Side-chain replacements in a minibinder directed against VirK

The target is VirK, a protein from Legionellaceae. Its binding site combines a patch of β-strands with adjoining loops, one of them largely hydrophobic.

Target sequence: MKNLKLLSLTPLLLYGTVFAASPKCDNFQINIQNNLADDLVVSTIRLVGAEIQPKTIEHIAHGTSQVFTVNNSNENVPMTGEFTLHTISLPMKTIKITYTLDNKATFCEHTDIATEGDYSAIKSRPVGGVTYTIVNQ

Starting minibinder, 65 residues: SKERDFKRISLKVEKLLRSKKPAAADDAEELREDYEQFVRDYPDDEEGVNVFRVQLKYVKKKMPQ

Initially, binder helix 1 lies against the target loop running from I88 to M92. Helix 3 covers target strand residues V41, S43, T44 and H86 and reaches the acidic loop residues D39 and E58. All structures and binding effects are computed, so experiments might show otherwise. Each mutant is made from and compared with the reference, the best design so far.

1. The sequence containing V54->R is predicted to bind more loosely. In helix 3, V54 rests against target V41 and E58. Arginine could in principle pair with that glutamate, but the mutant has no reliable pose, suggesting that compact nonpolar packing matters more here.

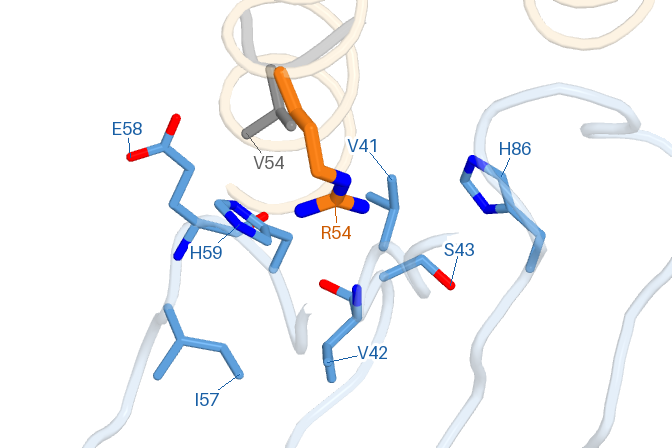
V54->R overlaid on the reference pose, with the old side chain gray, the new one orange and target residues, including V41 and E58, blue. These views use one predicted model apiece and draw its polar contacts as dashes; the description keeps to bonds found in a majority of the models.

2. For L11->V, predicted binding is sharply down. L11 in helix 1 meets target M92, and with valine the binder cannot be placed confidently. The shorter, β-branched residue may both lose reach and weaken the helix.

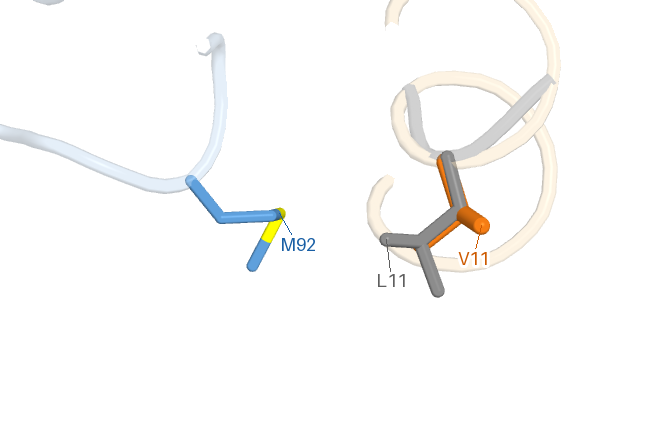
L11->V overlaid on the reference pose beside target M92.

3. The modelled interaction of the S19->A mutant gains strength over the reference. Neither residue at this binder loop position touches the target consistently, so contacts do not explain the gain. The replacement is carried forward.

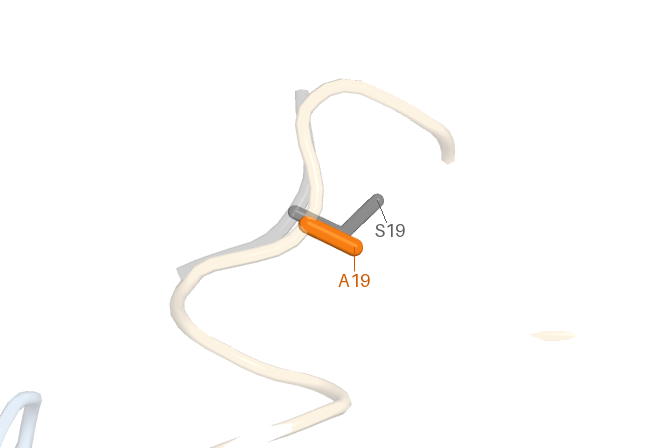
S19->A, with no target residue close enough to draw.

4. With V54->I, the binder is expected to bind far worse. Valine's fit against target V41 and E58 gives way to an uncertain pose. Since isoleucine and arginine are both larger, space here may be limited.

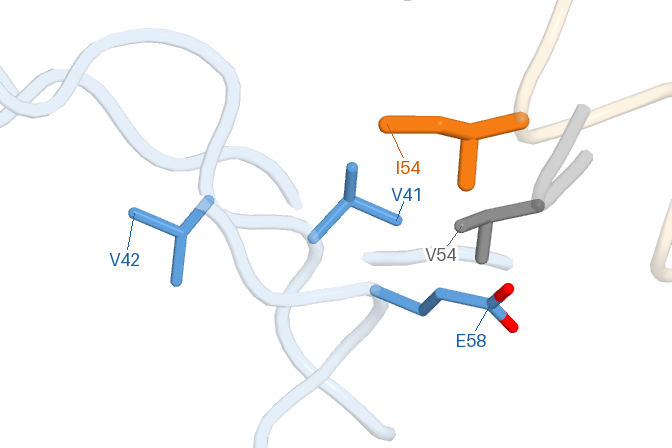
V54->I near target V41, V42 and E58.

5. The sequence containing N50->W is predicted to bind much more loosely. In the reference, N50 of helix 3 only grazes target V42 and I57. Tryptophan yields no dependable pose, perhaps because its ring cannot fit between helix and target.

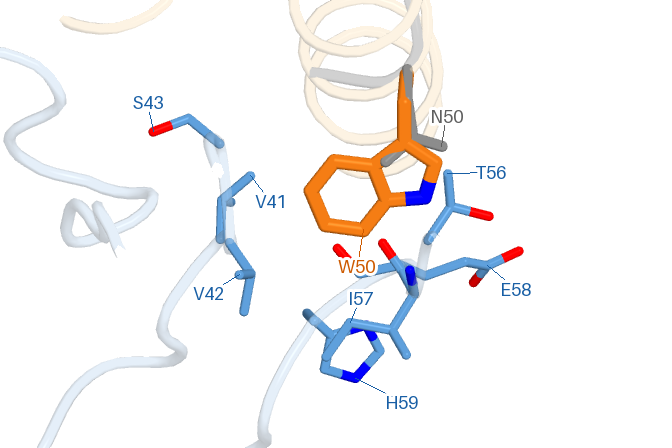
N50->W overlaid on the reference pose near target V42, S43 and I57.

6. For V51->E, computed binding falls steeply. V51 in helix 3 sits against target V41, S43 and H86, whereas the mutant has no convincing placement. Burying a carboxylate in this partly nonpolar patch is probably costly.

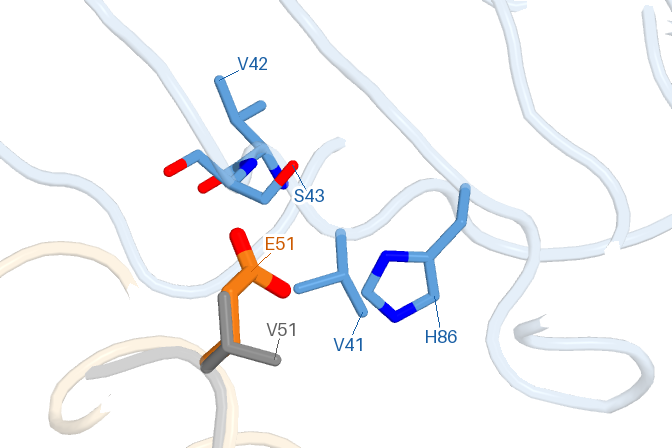
V51->E overlaid on the reference pose near target V41, S43 and H86.

7. The modelled interaction of the E47->H mutant loses much of its strength. E47 in helix 3 contacts target S43 and T44 and forms a salt bridge with target R46. Histidine leaves the pose unresolved, plausibly because it lacks the complementary negative charge.

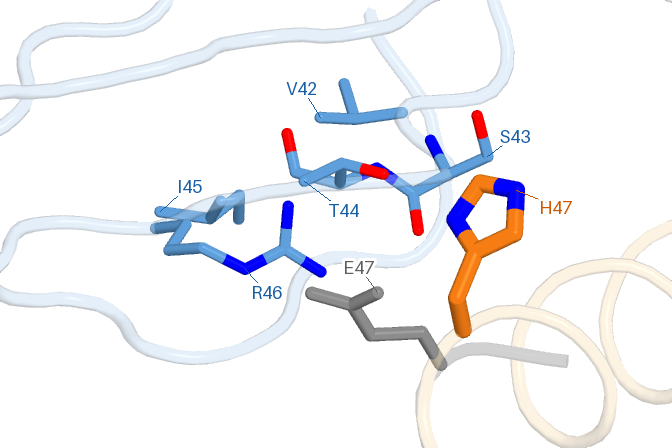
E47->H overlaid on the reference pose near target S43, T44 and R46.

8. With Q55->R, the binder is expected to bind far worse. Q55 in helix 3 hydrogen-bonds to target H86 and leans on target I88. Arginine gives no reliable pose and may be too long, or too costly to bury.

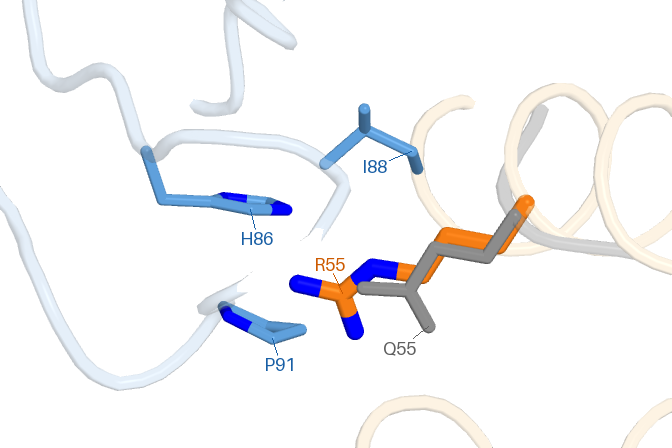
Q55->R overlaid on the reference pose near target H86, I88 and P91.

9. The sequence containing V51->L is predicted to bind much more tightly and becomes the reference. Leucine keeps target V41 and H86 and exchanges target S43 for P91, apparently bridging strands and loop with a nonpolar surface that glutamate cannot offer. Elsewhere, binder S10 gains contact with target P91 and M92, and binder E46 with target T44. Binder L11, E14 and E47 lose their respective contacts with target M92, P91 and T44.

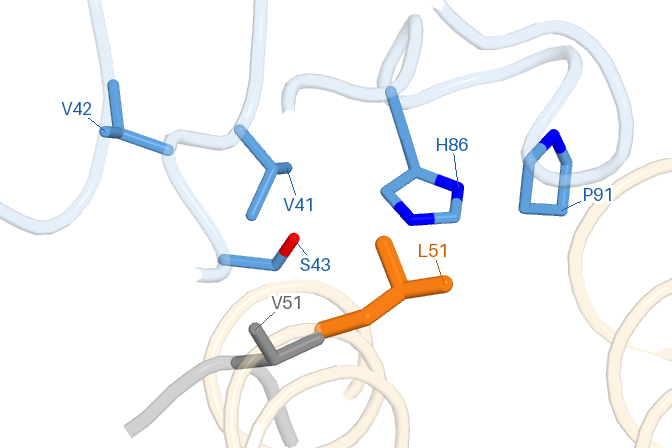
V51->L among target V41, S43, H86 and P91.

10. For S10->P, predicted binding is sharply down. S10 in helix 1 touches target P91 and M92, while proline keeps only P91. The pose shifts, separating binder L17 from target S89 and binder E46 from target T44 and its salt-bridge partner, target R46. Proline, lacking a backbone hydrogen-bond donor, probably distorts the helix.

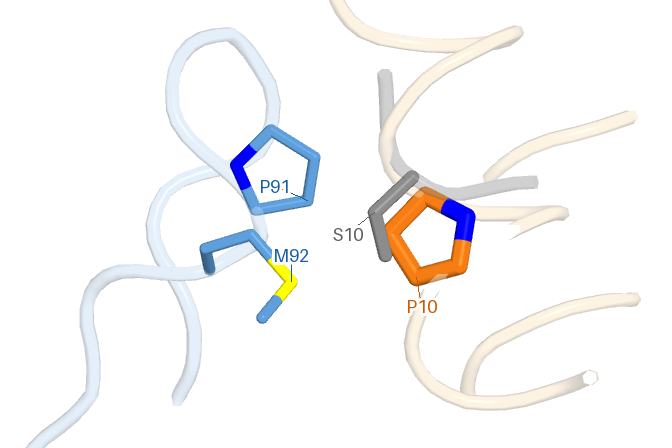
S10->P beside target P91 and M92.

11. The modelled interaction of the Q55->K mutant is far weaker than that of the reference. Q55 now hydrogen-bonds to the backbone of target I88 and lies against target I88 and P91. Lysine, like arginine, leaves placement uncertain, suggesting that long cationic side chains suit this hydrophobic loop poorly.

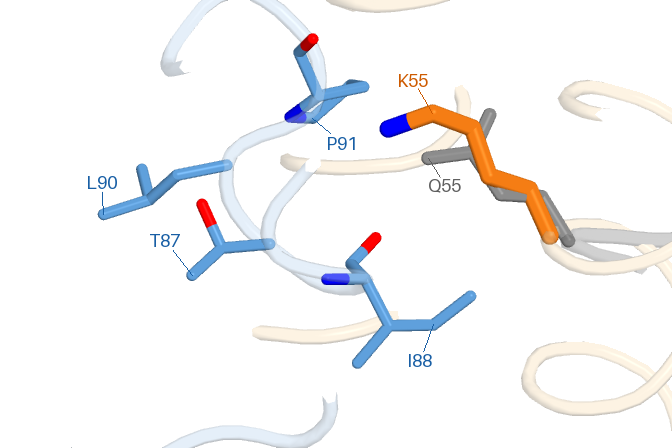
Q55->K overlaid on the reference pose near target I88 and P91.

12. With E14->I, the binder is expected to bind far worse. This helix 1 position trades target L90 for P91 and M92, while binder L17 and E46 lose target S89 and T44, respectively. The new hydrophobic contacts seem not to compensate for the disturbed fit.

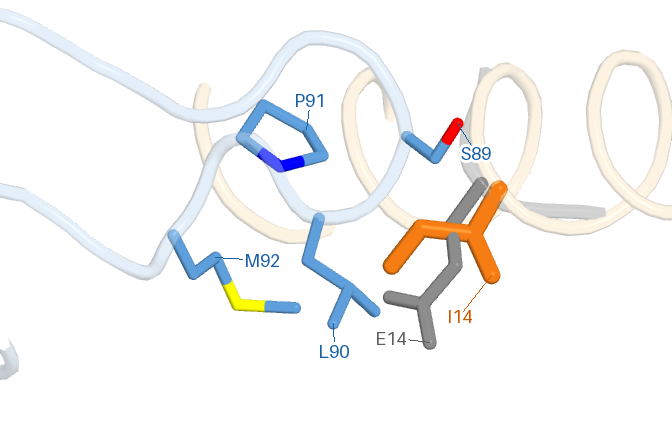
E14->I beside target L90, P91 and M92.

13. The sequence containing Q55->F is predicted to bind much more loosely. Phenylalanine cannot reproduce glutamine's hydrogen bond to the target I88 backbone, and no trustworthy pose emerges. As it is uncharged, bulk is the likelier problem shared with arginine and lysine.

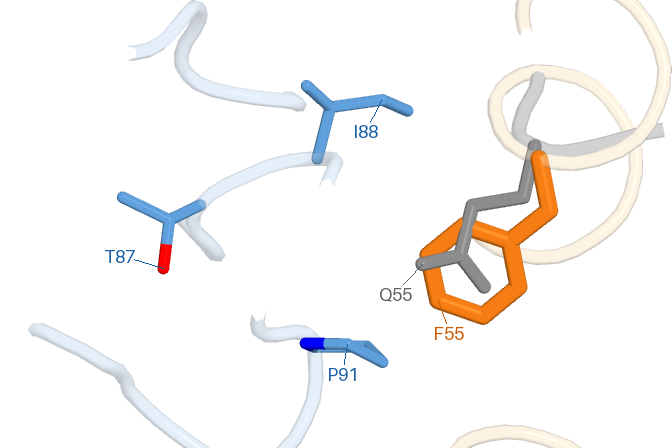
Q55->F overlaid on the reference pose near target T87, I88 and P91.

14. For F6->P, computed binding drops steeply. F6 in helix 1 only brushes target H86, P91 and M92, yet proline leaves the complex poorly defined. Helix disruption is a more plausible cause than the loss of such light contacts.

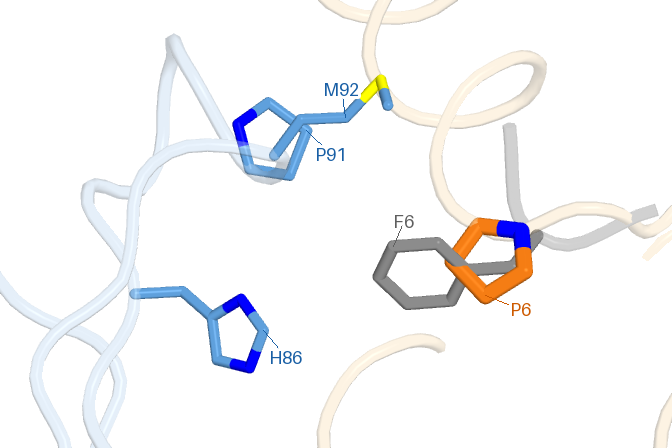
F6->P overlaid on the reference pose near target H86, P91 and M92.

15. The modelled interaction of the S10->K mutant weakens greatly. Serine fits against target P91 and M92, whereas lysine gives no dependable pose. Taken with the proline result, this suggests a need for a small residue that leaves the helix intact.

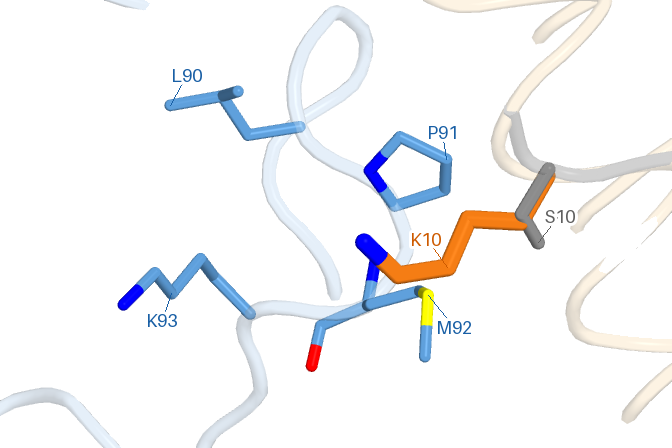
S10->K overlaid on the reference pose near target P91, M92 and K93.

16. With Q55->A, the binder is expected to bind far better, and the replacement is kept. Alanine gives up the hydrogen bond to the target I88 backbone and the contact with target P91, and only skims I88. Binder V13, however, now reaches target P91. A small residue may let the helices settle around the loop, consistent with the losses from all three larger ones.

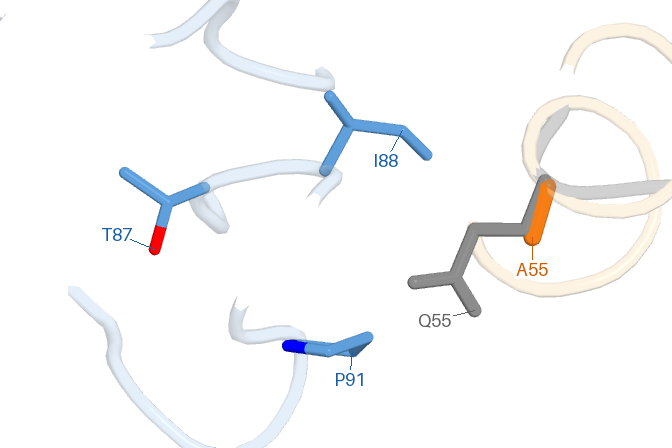
Q55->A beside target T87, I88 and P91.

17. The sequence containing F6->R is predicted to bind about as tightly as the reference, which is retained. F6 now rests on target M92, while arginine makes no persistent contact, and binder E47 loses its packing against target H86. The aromatic ring appears dispensable, supporting a backbone explanation for the effect of proline.

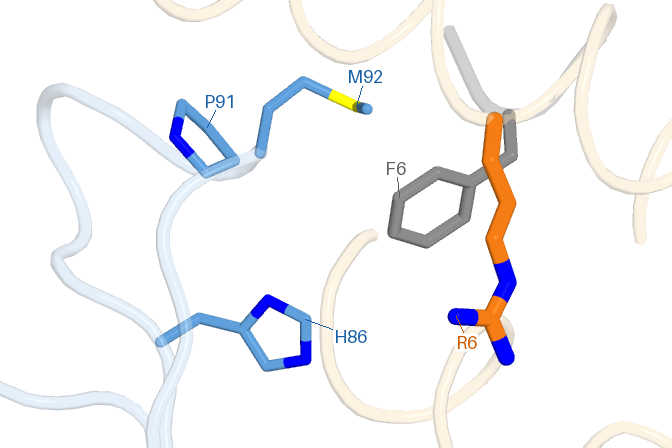
F6->R near target H86, P91 and M92.

The best design is S19->A + V51->L + Q55->A, which has a confidently modelled interface and is predicted to bind far better than the starting design.

Final sequence: SKERDFKRISLKVEKLLRAKKPAAADDAEELREDYEQFVRDYPDDEEGVNLFRVALKYVKKKMPQ

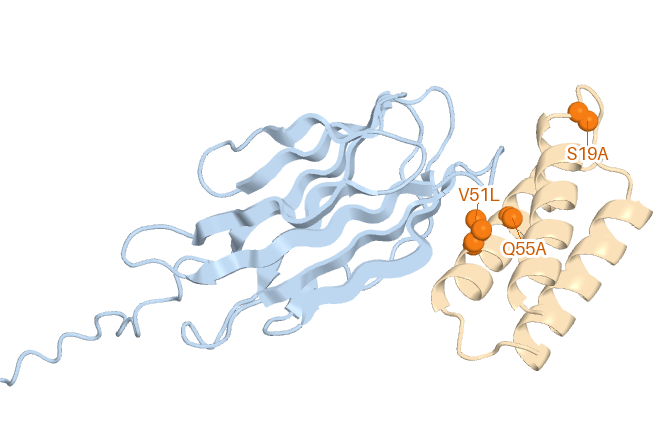
The final complex, with the target pale blue, the binder pale orange and the side chains that differ from the start as orange spheres.

The predictions favor a binder whose helix 3 is closely matched in size to the target surface. This means leucine at 51 to span target V41, H86 and P91, valine at 54 against target V41 and E58, and a small residue, alanine, at 55 beside target I88. Polar contacts surround this core. Binder E46 and K57 form salt bridges with target R46 and E58, respectively, while binder E47, N50 and Y58 hydrogen-bond to target H86, the S43 backbone and D39, in that order.

On helix 1, the favored arrangement places a small serine at 10 against target P91 and M92 and keeps glutamate at 14 against target L90, with binder K7, V13, L17 and R18 also lining that loop. Binder position 6 tolerates arginine, and alanine is preferred to serine at 19 despite making no steady contact. The predictions argue against proline in helix 1, bulkier residues at binder positions 10, 50, 54 and 55, valine at 11, isoleucine at 14, histidine at 47 and a negative charge at 51.